The target was ribonuclease HII from Buchnera aphidicola, an enzyme that cleaves RNA in RNA–DNA hybrids. The site was a largely helical surface, with two hydrophobic patches separated by a more polar stretch.

Target sequence: MNKLNFVVKSELIVGVDEVGCGSLVGNIVSAAVILNYRTPIYGLKDSKKLSIKSRMRLSKEIIAKARYWGIGSVNIEEIEQLNVFRARLLAMYRAVQKLNVFPDFIFFDGKHVPNIHIPSMSIVQGDNMIPEISAASILAKVYRDTEMINLDKIYPEYNFKDNKGYPTQYHLNALLKYGHTIFHRRSFFPVQKLFNNK

Starting minibinder, 84 residues: MFDRDKFIEKLRALLEKVQKDSGILTEEDIDQIIEEFEEIRKDFQGNEDMVEIEAKNELADLIAALKKNGAPKETLQKLIKLMQ

Computed backbone of the complex, before any changes:
């Protein structure tokens, strides 16, 4: 009984999620997580529903307790060359590769899976249903939010610490007043509009 | 092999110096930061992303401090590109 339970629980089941597809700024970031059944993590939920403090705490707990995890990023130049749809899939693919293990099965959040030769499926709103996806959602969100907070220290005019690069009214007004930075996605419409008006 | 922890400590020490003395960095300091940052990026293995984001946290604080101290725009641009 215990030996069979150990073998079953040793399967490498991955959860994958991404963040940043709708942002005007920075990378698209994905995470991949394989949880450890022997060190459970409580309170995994949709990263958007967690307080900032809880998300940070859970992120540290996931890094300490998860069996494996990986971060995959797609930079601005790659987003420009591909498109957001393909860049999202690439970020997720890269996150899986960063695990440095061969998984048995992968749950991808959303409607689409990248081209990968590992058994997998997509799950819409999977971060509410699959703990591995919930953990991946938290890691990806914290990682990208940290990148945006760092950019806010350098370019405080845009308020990246709050808007995370998304096109809030404050951010759009800052674009009109100060222009874009090298971290802005130049092909995205509000940014592209600056080049057409100049 | 590149010592990642030593680099993070070096960035923290440079930050303290810049904040405390209202100074700027030498061109040698800038070149060394760029070189060492590129060494972090060459490693494809998983945990390097946490080392890189930790280094970027320190670099962002350093850039902000240098900007406050009136460092040359060219110097800031070199360091800012590492945040990509």
């Amino acid at each position: 009984m215990n030996k069979l339970n150990f073998v079953v629980k040793s399967e490498l089941i991955v959860g994958v999620d991404e963040v940043g597809c709708g942002s005007l700024v920075g990378n698209i970031v994905s995470a991949a997580v394989i949880l450890n059944y022997r060190t459970p993590i409580y309170g995994l939920k949709d990263s958007k529903k967690l307080s900032i403090k809880s998300r940070m705490r859970l992120s540290k707990e996931i890094i300490a307790k998860a069996r494996y995890w990986g971060i995959g990023s797609v930079n601005i130049e790659e987003i420009e060359q591909l498109n957001v749809f393909r860049a999202r899939l690439l970020a997720m693919y890269r996150a899986v590769q960063k695990l440095n293990v061969f998984p048995d099965f992968i749950f991808f959040d959303g409607k689409h899976v990248p081209n990968i030769h590992i058994p997998s499926m997509s799950i819409v709103q999977g971060d509410n249903m699959i703990p591995e996806i919930s953990a991946a959602s938290i890691l990806a969100k914290v990682y990208r939010d940290t990148e945006m907070i760092n950019l806010d220290k350098i370019y405080p005019e845009y308020n990246f610490k709050d808007n995370k690069g998304y096109p809030t009214q404050y951010h759009l007004n800052a674009l009109l007043k100060y222009g874009h930075t090298i971290f802005h996605r130049r092909s995205f419409f509000p940014v592209q509009k600056l080049f057409n008006n100049k | 092999m590149f010592d990642r922890d030593k680099f993070i400590e070096k960035l923290r020490a440079l930050l303290e110096k810049v904040q405390k003395d209202s100074g700027i960095l030498t061109e040698e300091d800038i070149d060394q930061i760029i070189e060492e940052f590129e060494e972090i990026r060459k490693d494809f293995q998983g945990n390097e992303d946490m080392v890189e984001i930790e280094a970027k946290n320190e670099l962002a604080d350093l850039i902000a401090a240098l900007k406050k101290n009136g460092a040359p725009k060219e110097t800031l641009q070199k360091l800012i590109k590492l945040m990509q």

The binder's third helix spanned the site. At one end, its D49 and M50 covered the target patch of I63, W69, I71 and Y143. Midway, binder I53, N57, A60 and D61 faced target T146, E147, N150 and K153. At the other end, the fourth helix and final residue met the target patch of I154, I182 and F183.

All structures and outcomes were computed, with each comparison resting on a score for a predicted interface and none confirmed by experiment.

## Design 1: L15→A, N57→I

With L15→A and N57→I, the design was superior to the starting binder by the score. Binder N57 had hydrogen-bonded to target N150, whereas isoleucine rested against target T146, whose methyl group offers a small nonpolar surface. Position 15, in the first helix, had no lasting target contact in either form. Neither replacement could be credited alone, and both were carried into the current lead.

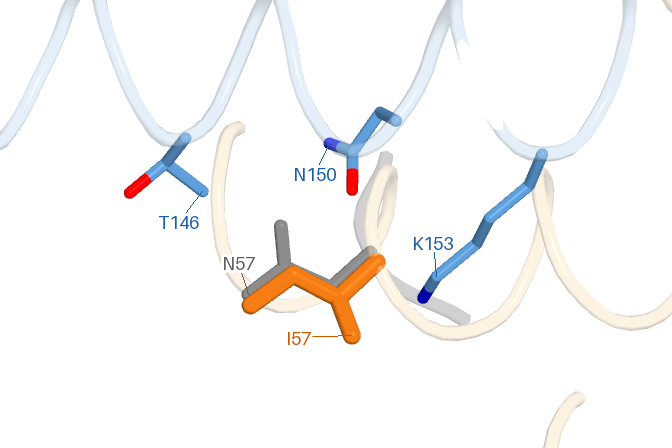
Binder N57→I is shown with the old side chain in gray, the new one in orange, and target T146, N150 and K153 in blue. Here and below, any dashes link polar atoms that lie close in one sampled model; the description keeps to bonds found in a majority of the models.

## Design 2: I57→N, D61→T, I80→L, Q84→R

Combining I57→N, D61→T, I80→L and Q84→R gave a design far inferior to the current lead by the score. Neutral T61 lost aspartate's salt bridge to target K153, and N57 only grazed the target. At the binder's tip, L80 traded target I154 for I182, while R84 left target I182 and F183 for E77. Disruption in both regions probably contributed.

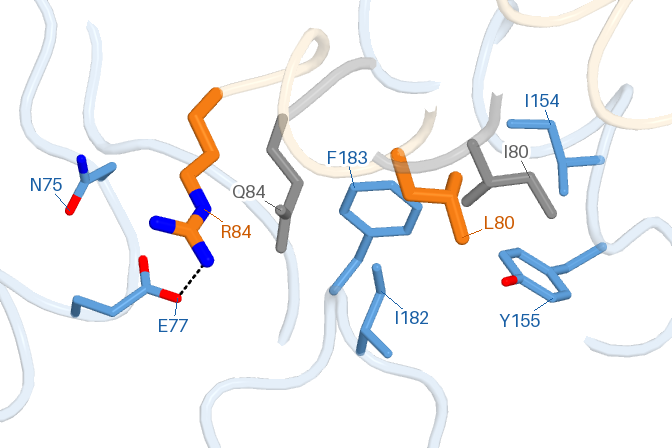
Binder I80→L and Q84→R appear with target E77, I154, I182 and F183.

## Design 3: M50→Y, I53→V, A60→V, I80→A

The set M50→Y, I53→V, A60→V and I80→A was markedly inferior by the score. Binder I53 had lain across target Y143, T146 and E147, but the shorter valine scarcely reached Y143. Binder Y50 lost target I71, and A80 lost target I154. New contacts, including V60 against target I154, apparently could not offset the thinner packing.

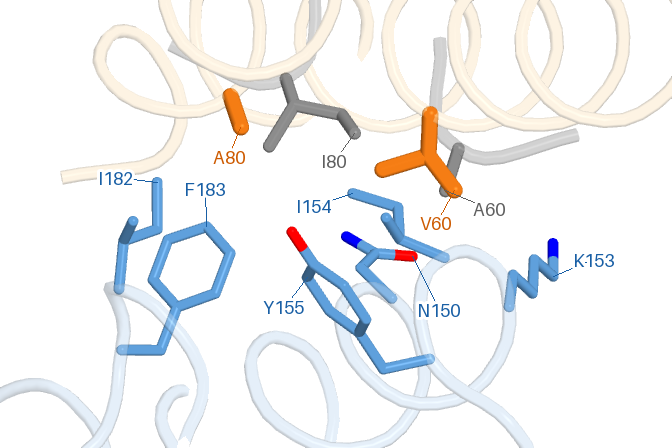
Binder A60→V and I80→A are drawn with target N150, K153, I154 and F183.

## Design 4: D49→K, I63→L

By the score, D49→K with I63→L was inferior to the current lead. Binder D49 had formed a salt bridge with target K98 and a backbone hydrogen bond to target Y143. Lysine kept the packing but lost both links, and brought a positive charge toward another. Because binder L63 still met target I154, the charge reversal was the likelier cause.

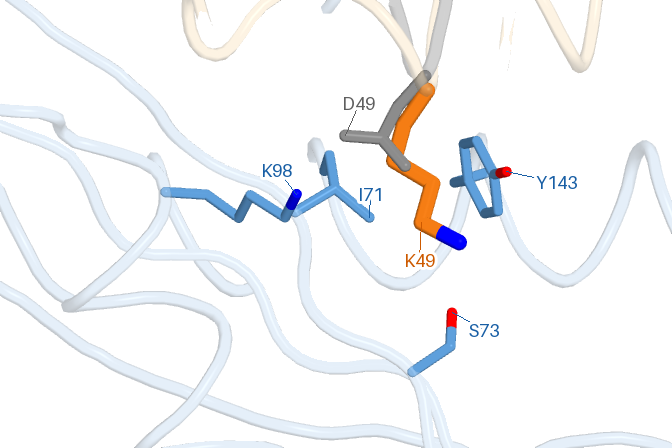
Binder D49→K is shown among target I71, K98 and Y143.

## Design 5: I57→L, A60→P

The design carrying I57→L and A60→P proved far inferior by the score. It could not be placed reliably on the target, so its contacts were unknown. Binder I57 had touched target T146, and A60 had sat against target N150 and K153. Proline lacks the backbone hydrogen needed for helical bonding and may have distorted the third helix.

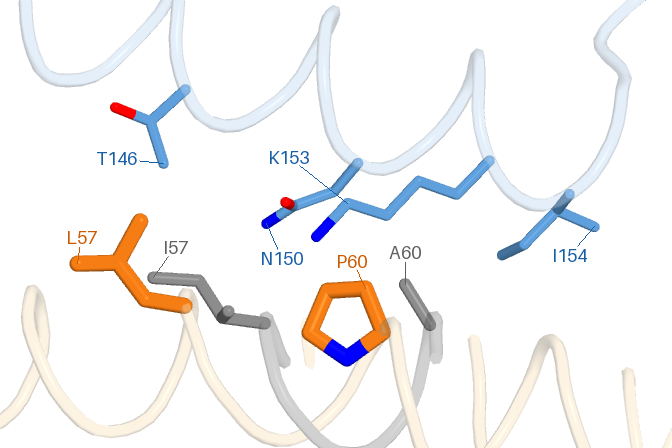
Binder A60→P and I57→L appear with target T146, N150, K153 and I154.

## Design 6: K67→Y, Q84→I

Together, K67→Y and Q84→I left the design greatly inferior by the score. In the current lead, K67 hydrogen-bonded to the backbone of target I154, and Q84 lay on target I182 and F183. Isoleucine might have seemed suited to that nonpolar pair, but the prediction gave no dependable arrangement from which to explain the loss.

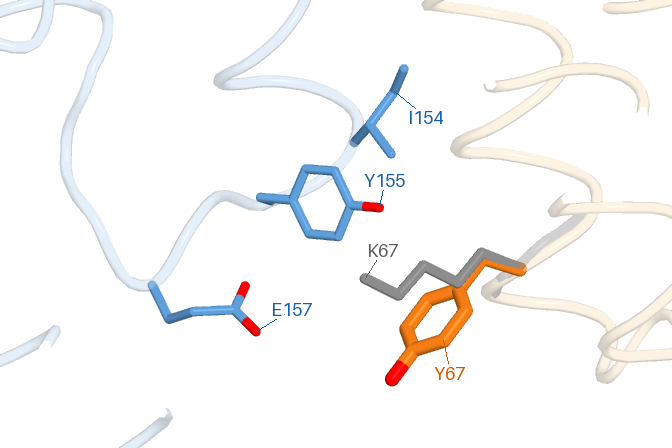
Binder K67→Y is laid onto the earlier design's pose, beside target I154, Y155 and E157.

## Design 7: D49→S, K56→R, D61→E, I63→P

The score rated D49→S, K56→R, D61→E and I63→P far inferior to the current lead. The binder's position became uncertain. Serine removed the charge that had paired with target K98, and proline entered the helix where binder I63 had met target I154. Either seemed more disruptive than the two replacements that conserved charge.

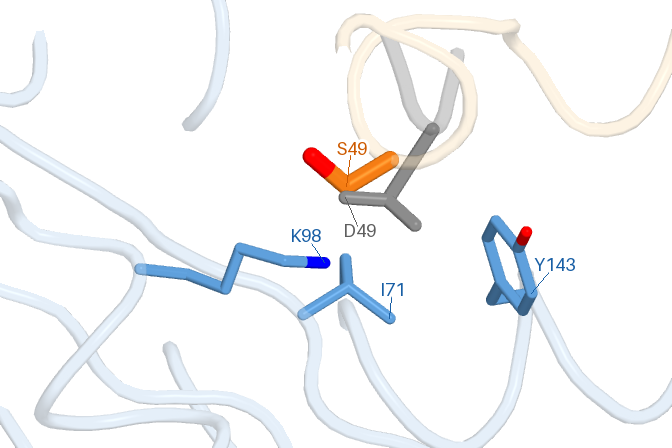
Binder D49→S is overlaid on the earlier design's pose, with target I71, K98 and Y143.

## Design 8: D49→R, A60→V, D61→L, I63→P

With D49→R, A60→V, D61→L and I63→P, the design was inferior by a wide margin on the score. No trustworthy complex emerged. The binder had given up its acidic partners for both target K98 and K153 and again carried a proline within the third helix, all plausible contributors.

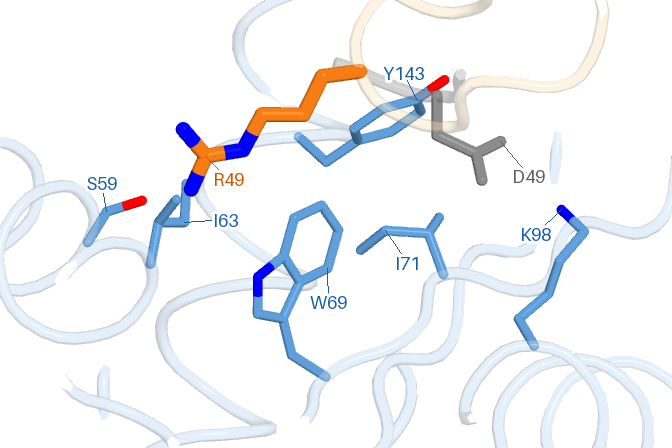
Binder D49→R is placed on the earlier design's pose, near target W69, I71, K98 and Y143.

## Design 9: K56→L, Q84→G

The pair K56→L and Q84→G was far inferior by the score. Binder position 56 only brushed target N150, before and after. Glycine, having no side chain, surrendered glutamine's packing against target I182 and F183, which suggested that the terminal residue mattered. At the opposite end, binder D49 also lost target Y143, and M50 lost target I71.

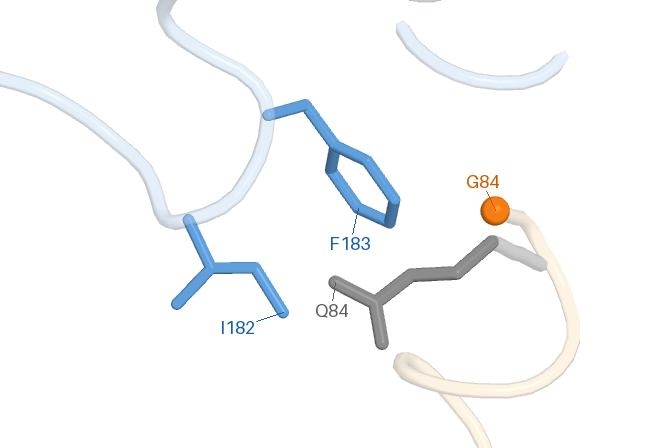
Binder Q84→G is shown with target I182 and F183.

## Design 10: I53→V, K56→L, I63→A, K67→R

Introducing I53→V, K56→L, I63→A and K67→R made the design much inferior by the score. Its placement was too uncertain for contacts to be read. Two nonpolar binder side chains had been shortened, I53 over target Y143 and I63 over target I154, so lost packing was a reasonable guess.

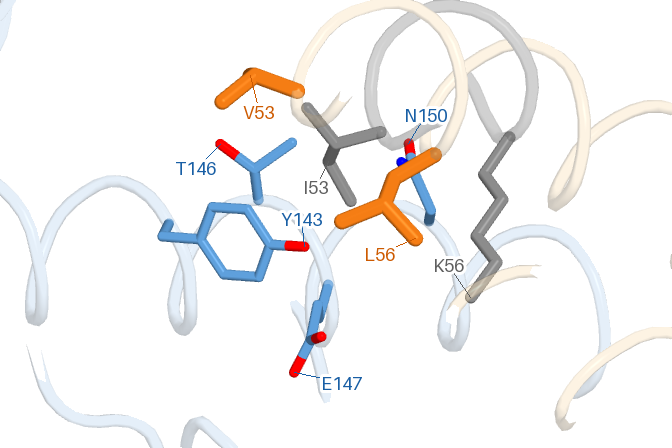
Binder I53→V and K56→L are drawn with target Y143, T146, E147 and N150.

## Design 11: D49→F, M50→T, I57→Q, I63→Y

Against the current lead, D49→F, M50→T, I57→Q and I63→Y were far inferior by the score. Phenylalanine spread over target I63, W69, I71 and Y143 but could not keep the salt bridge to target K98. Its smaller neighbor T50 lost methionine's reach to target W69 and I71, while binder Q57 and Y63 kept their positions' partners. Added aromatic contact apparently did not repay the losses.

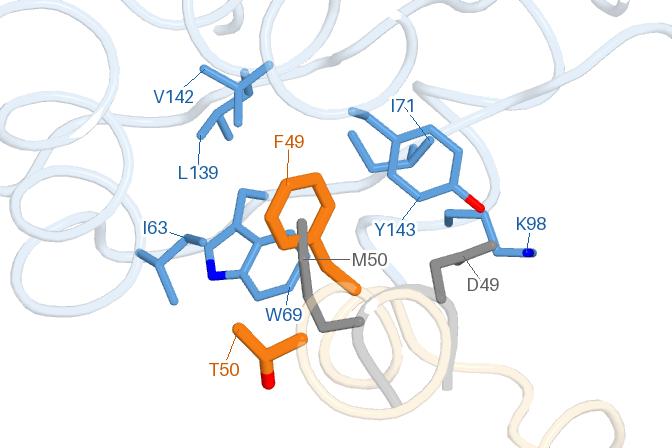
Binder D49→F and M50→T appear among target I63, W69, I71, K98 and Y143.

## Design 12: I57→D, K67→M

I57→D with K67→M produced a design markedly inferior by the score. Binder D57 gained a salt bridge to target K153, and K56 gained one to target E147. However, methionine could not replace lysine's hydrogen bond to the target I154 backbone, and binder A64 and M83 each lost packing. These losses may have outweighed the new charge pairs, which often contribute little when exposed to water.

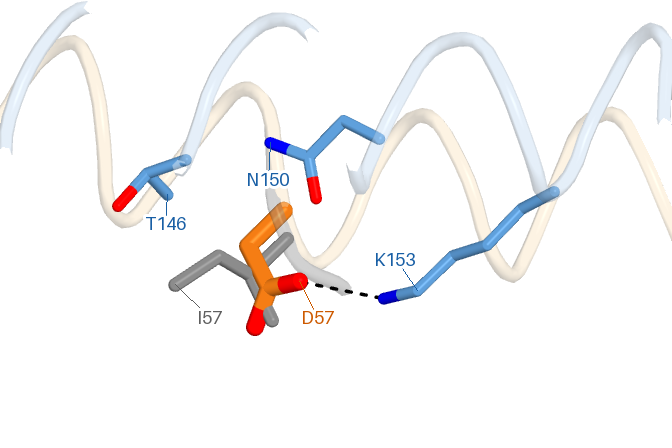
Binder I57→D is shown beside target T146, N150 and K153.

## Design 13: I57→N, K81→S

The design with I57→N and K81→S was comparable to the current lead by the score. Asparagine exchanged packing against target T146 for a hydrogen bond to target K153, while binder position 81 had no persistent target contact. This part of the site thus seemed to accept either side chain, a caution against attributing the first design's gain to isoleucine alone. Neither replacement was kept.

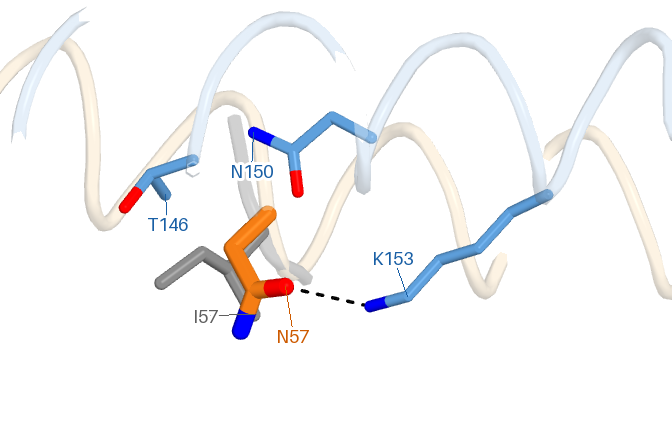
Binder I57→N is drawn with target T146, N150 and K153.

## Design 14: K56→Q, A60→K, D61→Y, M83→F

By the score, the combination of K56→Q, A60→K, D61→Y and M83→F was far inferior. The prediction found no convincing fit. Tyrosine removed the acidic partner of target K153, and lysine put a long, positive side chain where alanine had sat against that same residue. Crowding and repulsion were both possible.

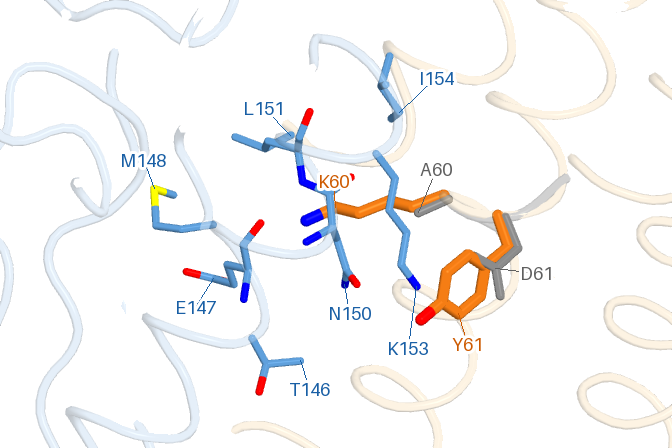
Binder A60→K and D61→Y are superposed on the earlier design's pose, with target N150, K153 and I154.

## Design 15: G23→E, I40→V, E48→G, I53→M

G23→E, I40→V, E48→G and I53→M yielded a design superior to the current lead by the score. Only position 53 steadily touched the target, and methionine met target Y143, T146 and E147 just as isoleucine had. Its longer, flexible chain may have fitted better, or the other replacements may have adjusted the binder's fold; the contacts did not settle this. All four passed into the current lead.

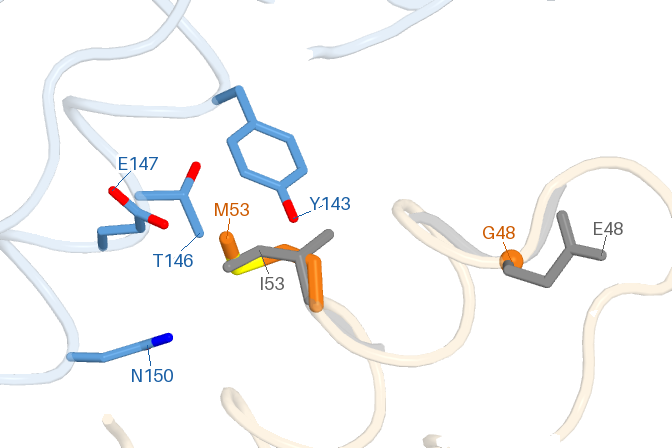
Binder I53→M and E48→G appear with target Y143, T146, E147 and N150.

## Design 16: A64→L, K67→A

Adding A64→L and K67→A made the design far inferior to the updated lead by the score. Binder A64 had nestled against target K153, which the bulkier leucine hardly touched. A67 lost the hydrogen bond to the target I154 backbone, and several contacts near the start of the helix also disappeared. The helix may have sat less snugly along its length.

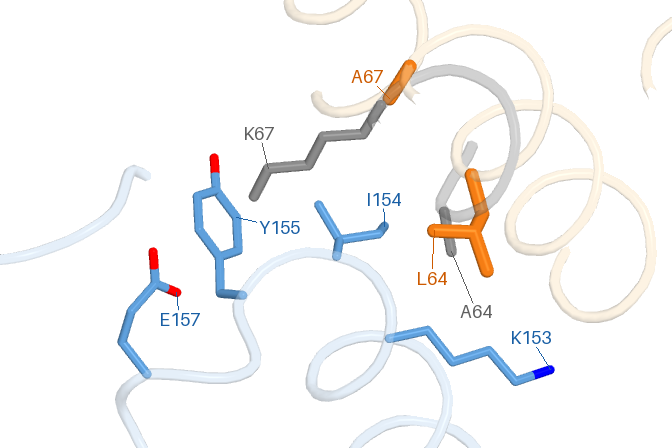
Binder K67→A and A64→L are shown with target K153, I154, Y155 and E157.

## What the predictions favored

Design 15 was the best overall, far superior to the start by the score and with a confidently predicted interface. It carried L15→A, G23→E, I40→V, E48→G, I53→M and N57→I.

Final sequence: MFDRDKFIEKLRALAEKVQKDSEILTEEDIDQIIEEFEEVRKDFQGNGDMVEMEAKIELADLIAALKKNGAPKETLQKLIKLMQ

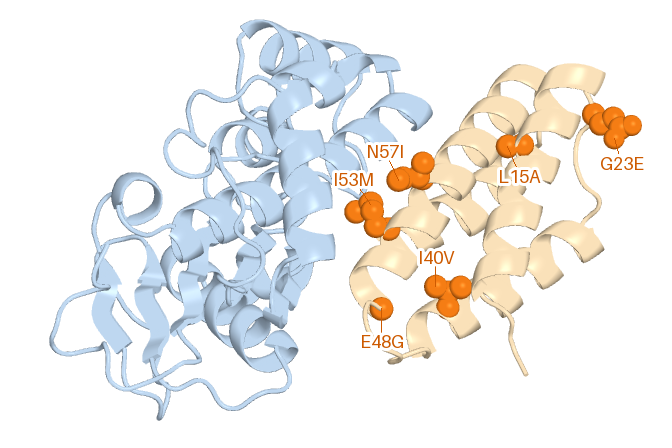
The final complex shows the target in pale blue and the binder in pale orange, with side chains that differ from the start as orange spheres.

Every design changed several residues, so preferences at single positions remained inferences. The predictions favored substantial nonpolar side chains at both ends of the site: binder M50 and M53 around target W69 and Y143, and binder I63, I80 and M83 around target I154 and F183, with Q84 covering target I182. Between them, binder positions 60 and 64 did best as small alanines, while 57 accepted isoleucine or asparagine.

They also favored three polar anchors: acidic binder D49 for target K98, acidic D61 for target K153, and K67 donating a hydrogen bond to the target I154 backbone. They disfavored designs that removed these anchors, shortened the packing side chains, enlarged the two alanines or put proline into the third helix.